Substitutions in a nanobody against 2-hydroxy-3-oxopropionate reductase

The target is 2-hydroxy-3-oxopropionate reductase from Pseudomonadota: MGPHGAGQLAKLANQMIVGITIGAVAEALLLAERGGADPAKVREALRGGFADSRILEVHGQRMVERDFAKRAAITVQIKDLRNALTTGAELGFDAPITQLFEQLYRSAADHGWADADHAGLWLELARRNGMK

The starting nanobody, numbered sequentially along its chain: QVQLQESGGGLVQAGGSLRLSCAASGNVSSITWMGWYRQAPGKEREFVAGILSDLTNYADSVKGRFTISRDNAKNTVYLQMNSLKPEDTAVYYCAADLIGGDEHYWGQGTQVTVSS

Computed backbone of the complex, before any changes:
Amino acid sequence: MGPHGAGQLAKLANQMIVGITIGAVAEALLLAERGGADPAKVREALRGGFADSRILEVHGQRMVERDFAKRAAITVQIKDLRNALTTGAELGFDAPITQLFEQLYRSAADHGWADADHAGLWLELARRNGMK
Amino acid sequence: QVQLQESGGGLVQAGGSLRLSCAASGNVSSITWMGWYRQAPGKEREFVAGILSDLTNYADSVKGRFTISRDNAKNTVYLQMNSLKPEDTAVYYCAADLIGGDEHYWGQGTQVTVSS
Repeated sequence: MGPHGAGQLAKLANQMIVGITIGAVAEALLLAERGGADPAKVREALRGGFADSRILEVHGQRMVERDFAKRAAITVQIKDLRNALTTGAELGFDAPITQLFEQLYRSAADHGWADADHAGLWLELARRNGMK
Repeated sequence: QVQLQESGGGLVQAGGSLRLSCAASGNVSSITWMGWYRQAPGKEREFVAGILSDLTNYADSVKGRFTISRDNAKNTVYLQMNSLKPEDTAVYYCAADLIGGDEHYWGQGTQVTVSS
């Protein structure tokens, strides 16, 4: 049997990478900020290197500016990661990173950020660390 | 370990205003987030408003009518509720989260009843 739903699987892979990378960027910028670095300068210093990504560029800027107005809602990100976990279970695949991030996005929604942009996972990580 | 004490609930006519208060005591220096939730009879508890440092957010149903604020010196958050509607009738709960935790600490709740 050839690849069943190859386009759908590619979309799931995309949504996993986007959702996870947003969290990685948010956590890294928050850590740097906790240590006294200017997150805007950290973001620019990472551009062009292996840590660079479209997510660092676009969503990282939203985090630096604290602009979490909805463009793609956290509720949508939760749904997409849940779909990836469900498909993984059907395929016998364990996705621990996706599972962790689905839980983090759900916690953000529980704190009233369900309709914030998915870059707003930053708010959940900031909340966990007592940062602003 | 944090204790939360809500106050300010009551009966009010539609279009009226109330201000709820939630005073925190105990390990208050570890609080990273505070918010308000509400539960109407037969419904699930739902988010109303939250405050993270100087960042506030609101449920769509209360935006423009409710304002959350806090007084750090008193370890107290407030919910100013204006233009109240009968649909706002619920028990209102204060919640607090500590650094690193996923668990809400809850107050006992205060009843708000909005009559038509």

All structures and binding outcomes here are predicted from models of the complex, and none is measured.

Design 1. Problem: Before we order N57D+D102Y, is it predicted to hurt binding? Solution: Yes, badly. In the parent sequence, N57 in CDR2 hydrogen-bonds to the backbone of target H111 and G112 and rests against W113, while D102 in CDR3 forms a salt bridge with target R128. Aspartate lacks asparagine's hydrogen-bond donor, and tyrosine lacks the charge. The variant finds no reliable placement, and either substitution could be responsible.

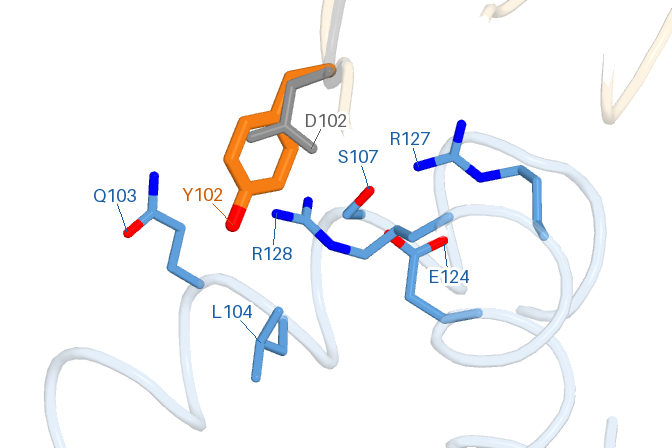
D102Y near target S107, R127 and R128, with the old side chain gray, the new one orange and target residues blue. Only one of the repeated predictions is pictured each time, with dashes for its possible hydrogen bonds; some don't hold up in repeat predictions, and the text doesn't count them.

Design 2. Problem: With S53E+G100Y+D102Q, does the modelled binder become less sticky? Solution: Yes, much less. The parent's S53 in CDR2 lies against target K132, and G100 in CDR3 makes a backbone hydrogen bond with target R128. Tyrosine may restrict this glycine's turn, and glutamine gives up D102's salt bridge, but without a dependable model we cannot separate the causes.

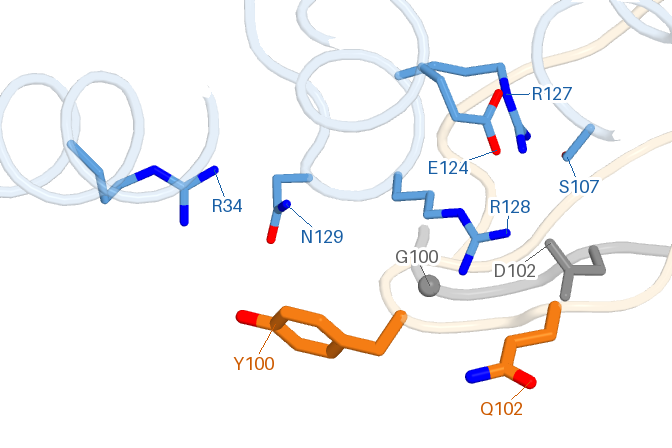
G100Y and D102Q near target R127, R128 and N129.

Design 3. Problem: Does I99R+D102N make a weaker predicted binder? Solution: No, a stronger one. In CDR3, I99 merely touches target N129, whereas R99 hydrogen-bonds to its backbone, despite approaching the positive target R34. N102 trades the salt bridge for hydrogen bonds to target S107, R127 and R128. These polar contacts plausibly outweigh the electrostatic cost, and both substitutions enter the parent sequence.

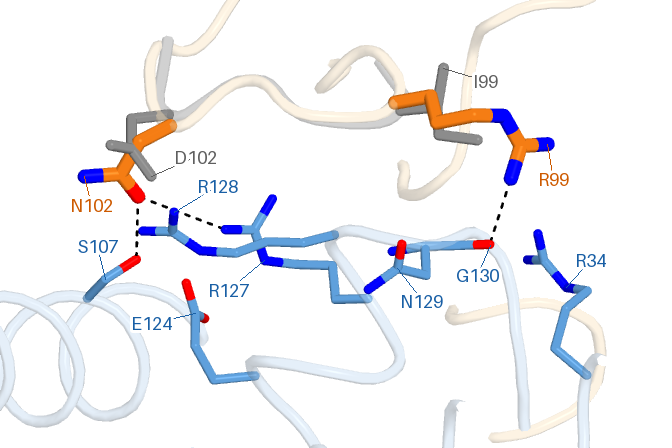
I99R and D102N near target R34, S107, R127, R128 and N129.

Design 4. Problem: Is D97G+H104Y a predicted improvement on the parent sequence? Solution: No, it is a long step backward. In CDR3, D97 bonds to target H111 and R127, and H104 hydrogen-bonds to target D110 and leans on H111. Removing one side chain while enlarging the other may disrupt this polar cluster, and no trustworthy complex emerges. We keep the parent.

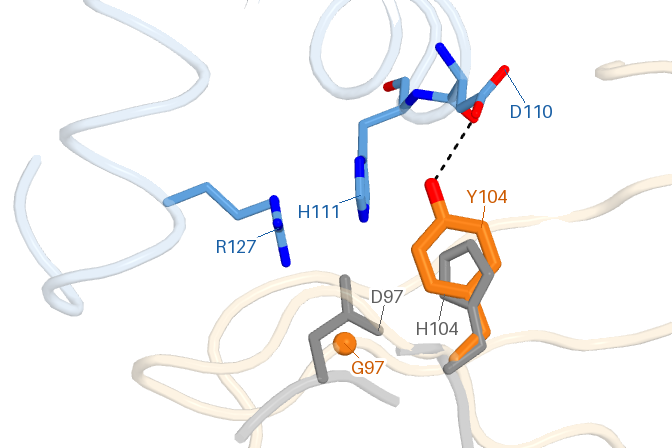
D97G and H104Y beside target D110, H111 and R127.

Design 5. Problem: Should we expect G100R to hurt binding? Solution: Yes, predicted binding suffers. The backbone hydrogen bond to target R128 survives, so the contacts do not explain the loss. The loop may prefer glycine's flexibility, or another positive charge may sit poorly beside the target's arginines.

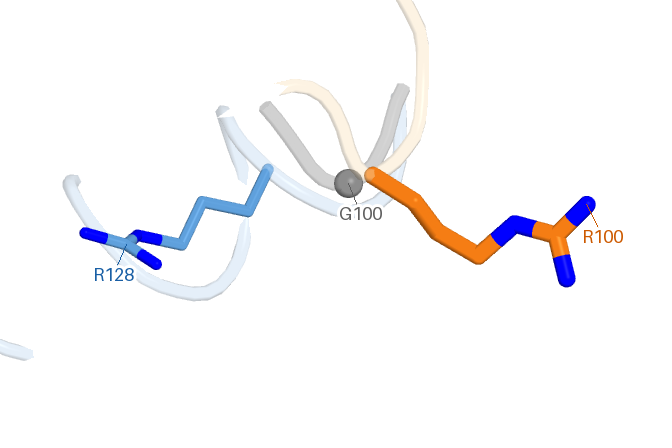
G100R beside target R128.

Design 6. Problem: Does S53E+N57S+H104D leave the binder less sticky in the model? Solution: Yes, far less. The substitutions alter the parent's contacts with target K132, the H111 to W113 stretch and D110 all at once. The variant has no convincing position on the target, so we cannot yet assign blame.

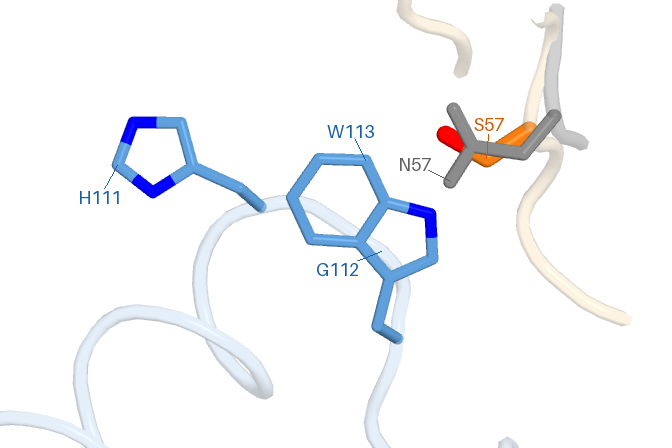
N57S beside target H111, G112 and W113.

Design 7. Problem: Does N57S alone weaken predicted binding? Solution: Yes, greatly. Again the model fails to settle on a complex. Serine is probably too short to replace asparagine's hydrogen bonds to the backbone of target H111 and G112. This substitution is enough to account for design 6.

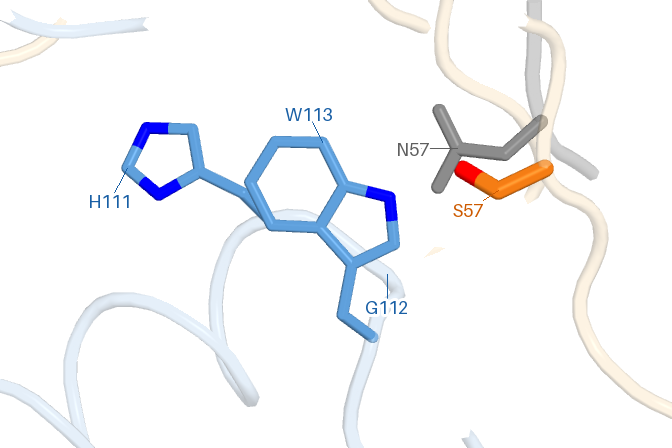
N57S at the target stretch formed by H111, G112 and W113.

Design 8. Problem: Does S53E+L55I+H104D improve on the parent sequence in the prediction? Solution: Yes, it does. In CDR2, L55 only grazes target L123 and K132, but I55 nestles against L123 and M131. Position 53 shifts its contact from target K132 to M131, which binder L52 now also reaches. D104 hydrogen-bonds to target H111 in place of histidine's bond to D110. Better hydrophobic packing is a plausible cause, though no substitution is tested alone. All three are carried forward.

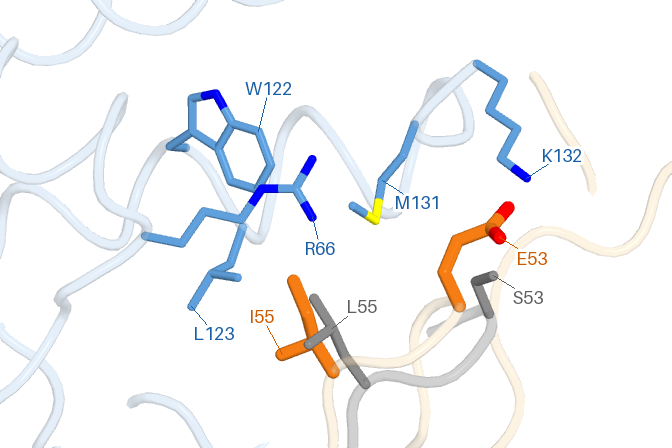
S53E and L55I near target L123, M131 and K132.

Design 9. Problem: Before ordering D54R+R99Y, should we expect binding to suffer? Solution: Yes, severely. The parent's D54 in CDR2 brushes target R66, so arginine there could bring like charges together. Tyrosine may also forfeit R99's hydrogen bond to the backbone of target N129. Both ideas remain guesses, since the modelled placement is unreliable.

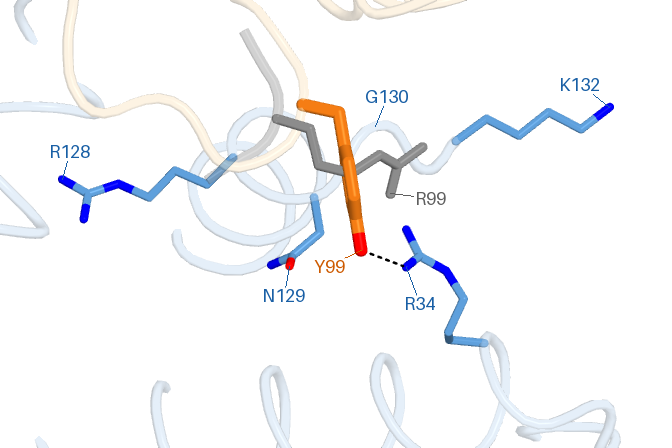
R99Y near target R34, R128 and N129.

Design 10. Problem: With D97S, is the binder predicted to be less sticky? Solution: No, it becomes much stickier. The salt bridge from D97 to target R127 gives way to a serine hydrogen bond. In the resulting complex, binder D104 forms a salt bridge with R127, so perhaps one acid serves this pocket better than two that repel each other. D97S joins the parent sequence.

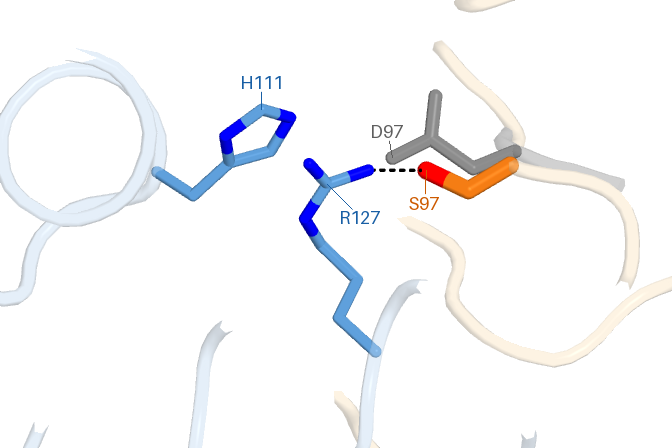
D97S beside target H111 and R127.

Design 11. Problem: Does L98V+N102P make a weaker binder in the model? Solution: No, predicted binding is about the same. Leucine and valine at CDR3 position 98 both just skim target R128. By now N102 also only skims it, so proline, which makes no lasting contact, probably has little to lose. The parent stays.

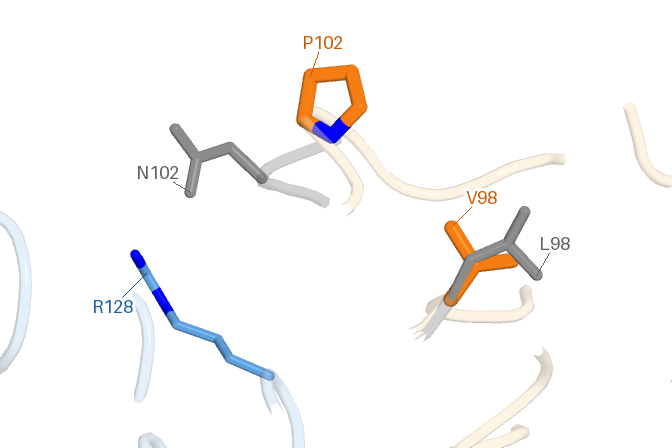
L98V and N102P near target R128.

Design 12. Problem: Is W33Y+N57W+G101A a predicted improvement? Solution: No, it is a step backward. In CDR1, Y33 keeps tryptophan's contacts with target H111 and R127, adds W113 and hydrogen-bonds to the H111 backbone. W57 spreads across target F68, W113 and A116 and retains the bond to G112, but loses the one to H111. Neither glycine nor alanine at 101 engages the target steadily. The added contacts do not pay off, possibly because asparagine fits this backbone better.

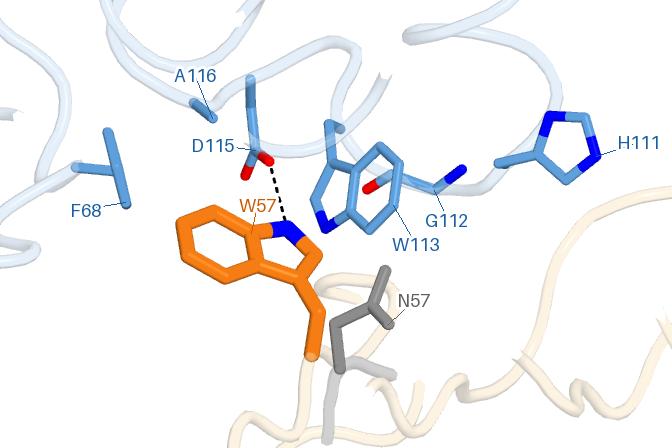
N57W among target F68, H111, G112, W113 and A116.

Design 13. Problem: Would T32D+S97E+D104Q hurt predicted binding? Solution: Yes, heavily. The parent's T32 in CDR1 hydrogen-bonds to the backbone of target R127 and touches G130, while S97 and D104 also hold R127. Aspartate removes threonine's hydroxyl, glutamate may crowd position 97, and glutamine cannot form a salt bridge. With no credible complex, their separate effects are unknown.

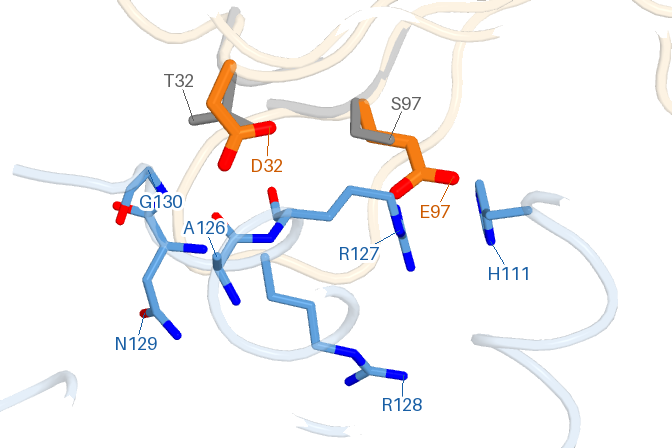
T32D and S97E near target H111, R127 and G130, with the variant laid onto the earlier design's pose.

Design 14. Problem: With E53D+N57S+G100R, does the modelled binder lose stickiness? Solution: Yes, it is less sticky. D53 gains a salt bridge with target K132, but positions 52, 53 and 55 all lose touch with target M131. S57 hardly reaches target H111, G112 and W113, supporting the idea that serine is too short, while R100 keeps the backbone bond to target R128. N57S and G100R each hurt alone, so E53D cannot be judged separately.

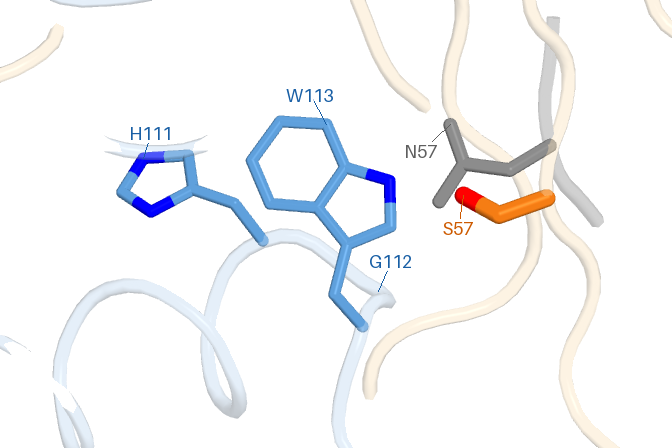
N57S next to target H111, G112 and W113.

Design 15. Problem: Does L52W weaken predicted binding? Solution: Yes, by a lot. L52 fits against target W113, A126 and M131. Tryptophan touches target W113, L123, R127 and G130 and hydrogen-bonds to the M131 backbone. Its neighbors pay, however: binder E53 loses target M131, and I55 loses L123 and M131. The bulky ring seems to displace CDR2, and a new salt bridge from binder D54 to target K132 does not compensate.

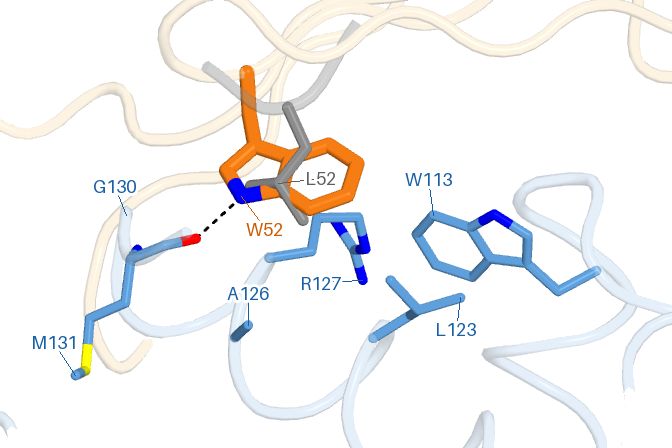
L52W among target W113, L123, A126, R127, G130 and M131.

Design 10 is the best overall, predicted to bind far better than the start, with a confidently modelled interface. It carries S53E+L55I+D97S+I99R+D102N+H104D: QVQLQESGGGLVQAGGSLRLSCAASGNVSSITWMGWYRQAPGKEREFVAGILEDITNYADSVKGRFTISRDNAKNTVYLQMNSLKPEDTAVYYCAASLRGGNEDYWGQGTQVTVSS

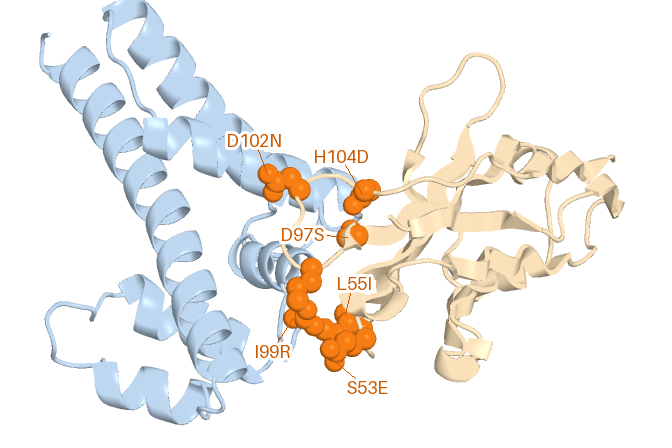
The final complex, with the target pale blue, the binder pale orange and side chains that differ from the start as orange spheres.

What does this target want? The predictions favor a binder that grips the backbone from target D110 to G112 through N57 and framework Y37, with framework F47 lying against the same stretch. They favor surrounding target R127 with a hydroxyl at 32, an aromatic ring at 33, a small polar serine at 97 and an acid at 104. Medium-sized aliphatic side chains at 52 and 55, alongside E53, suit the hydrophobic patch around target L123 and M131. R99 and G100 hold the backbone of target N129 and R128, while 98 and 102 appear tolerant in the final setting.

The predictions disfavor shortening N57, putting arginine at 100 or a bulky ring at 52. Extra contacts are no guarantee: both variants that gain a salt bridge to target K132 also lose packing on M131, and both are predicted to bind worse.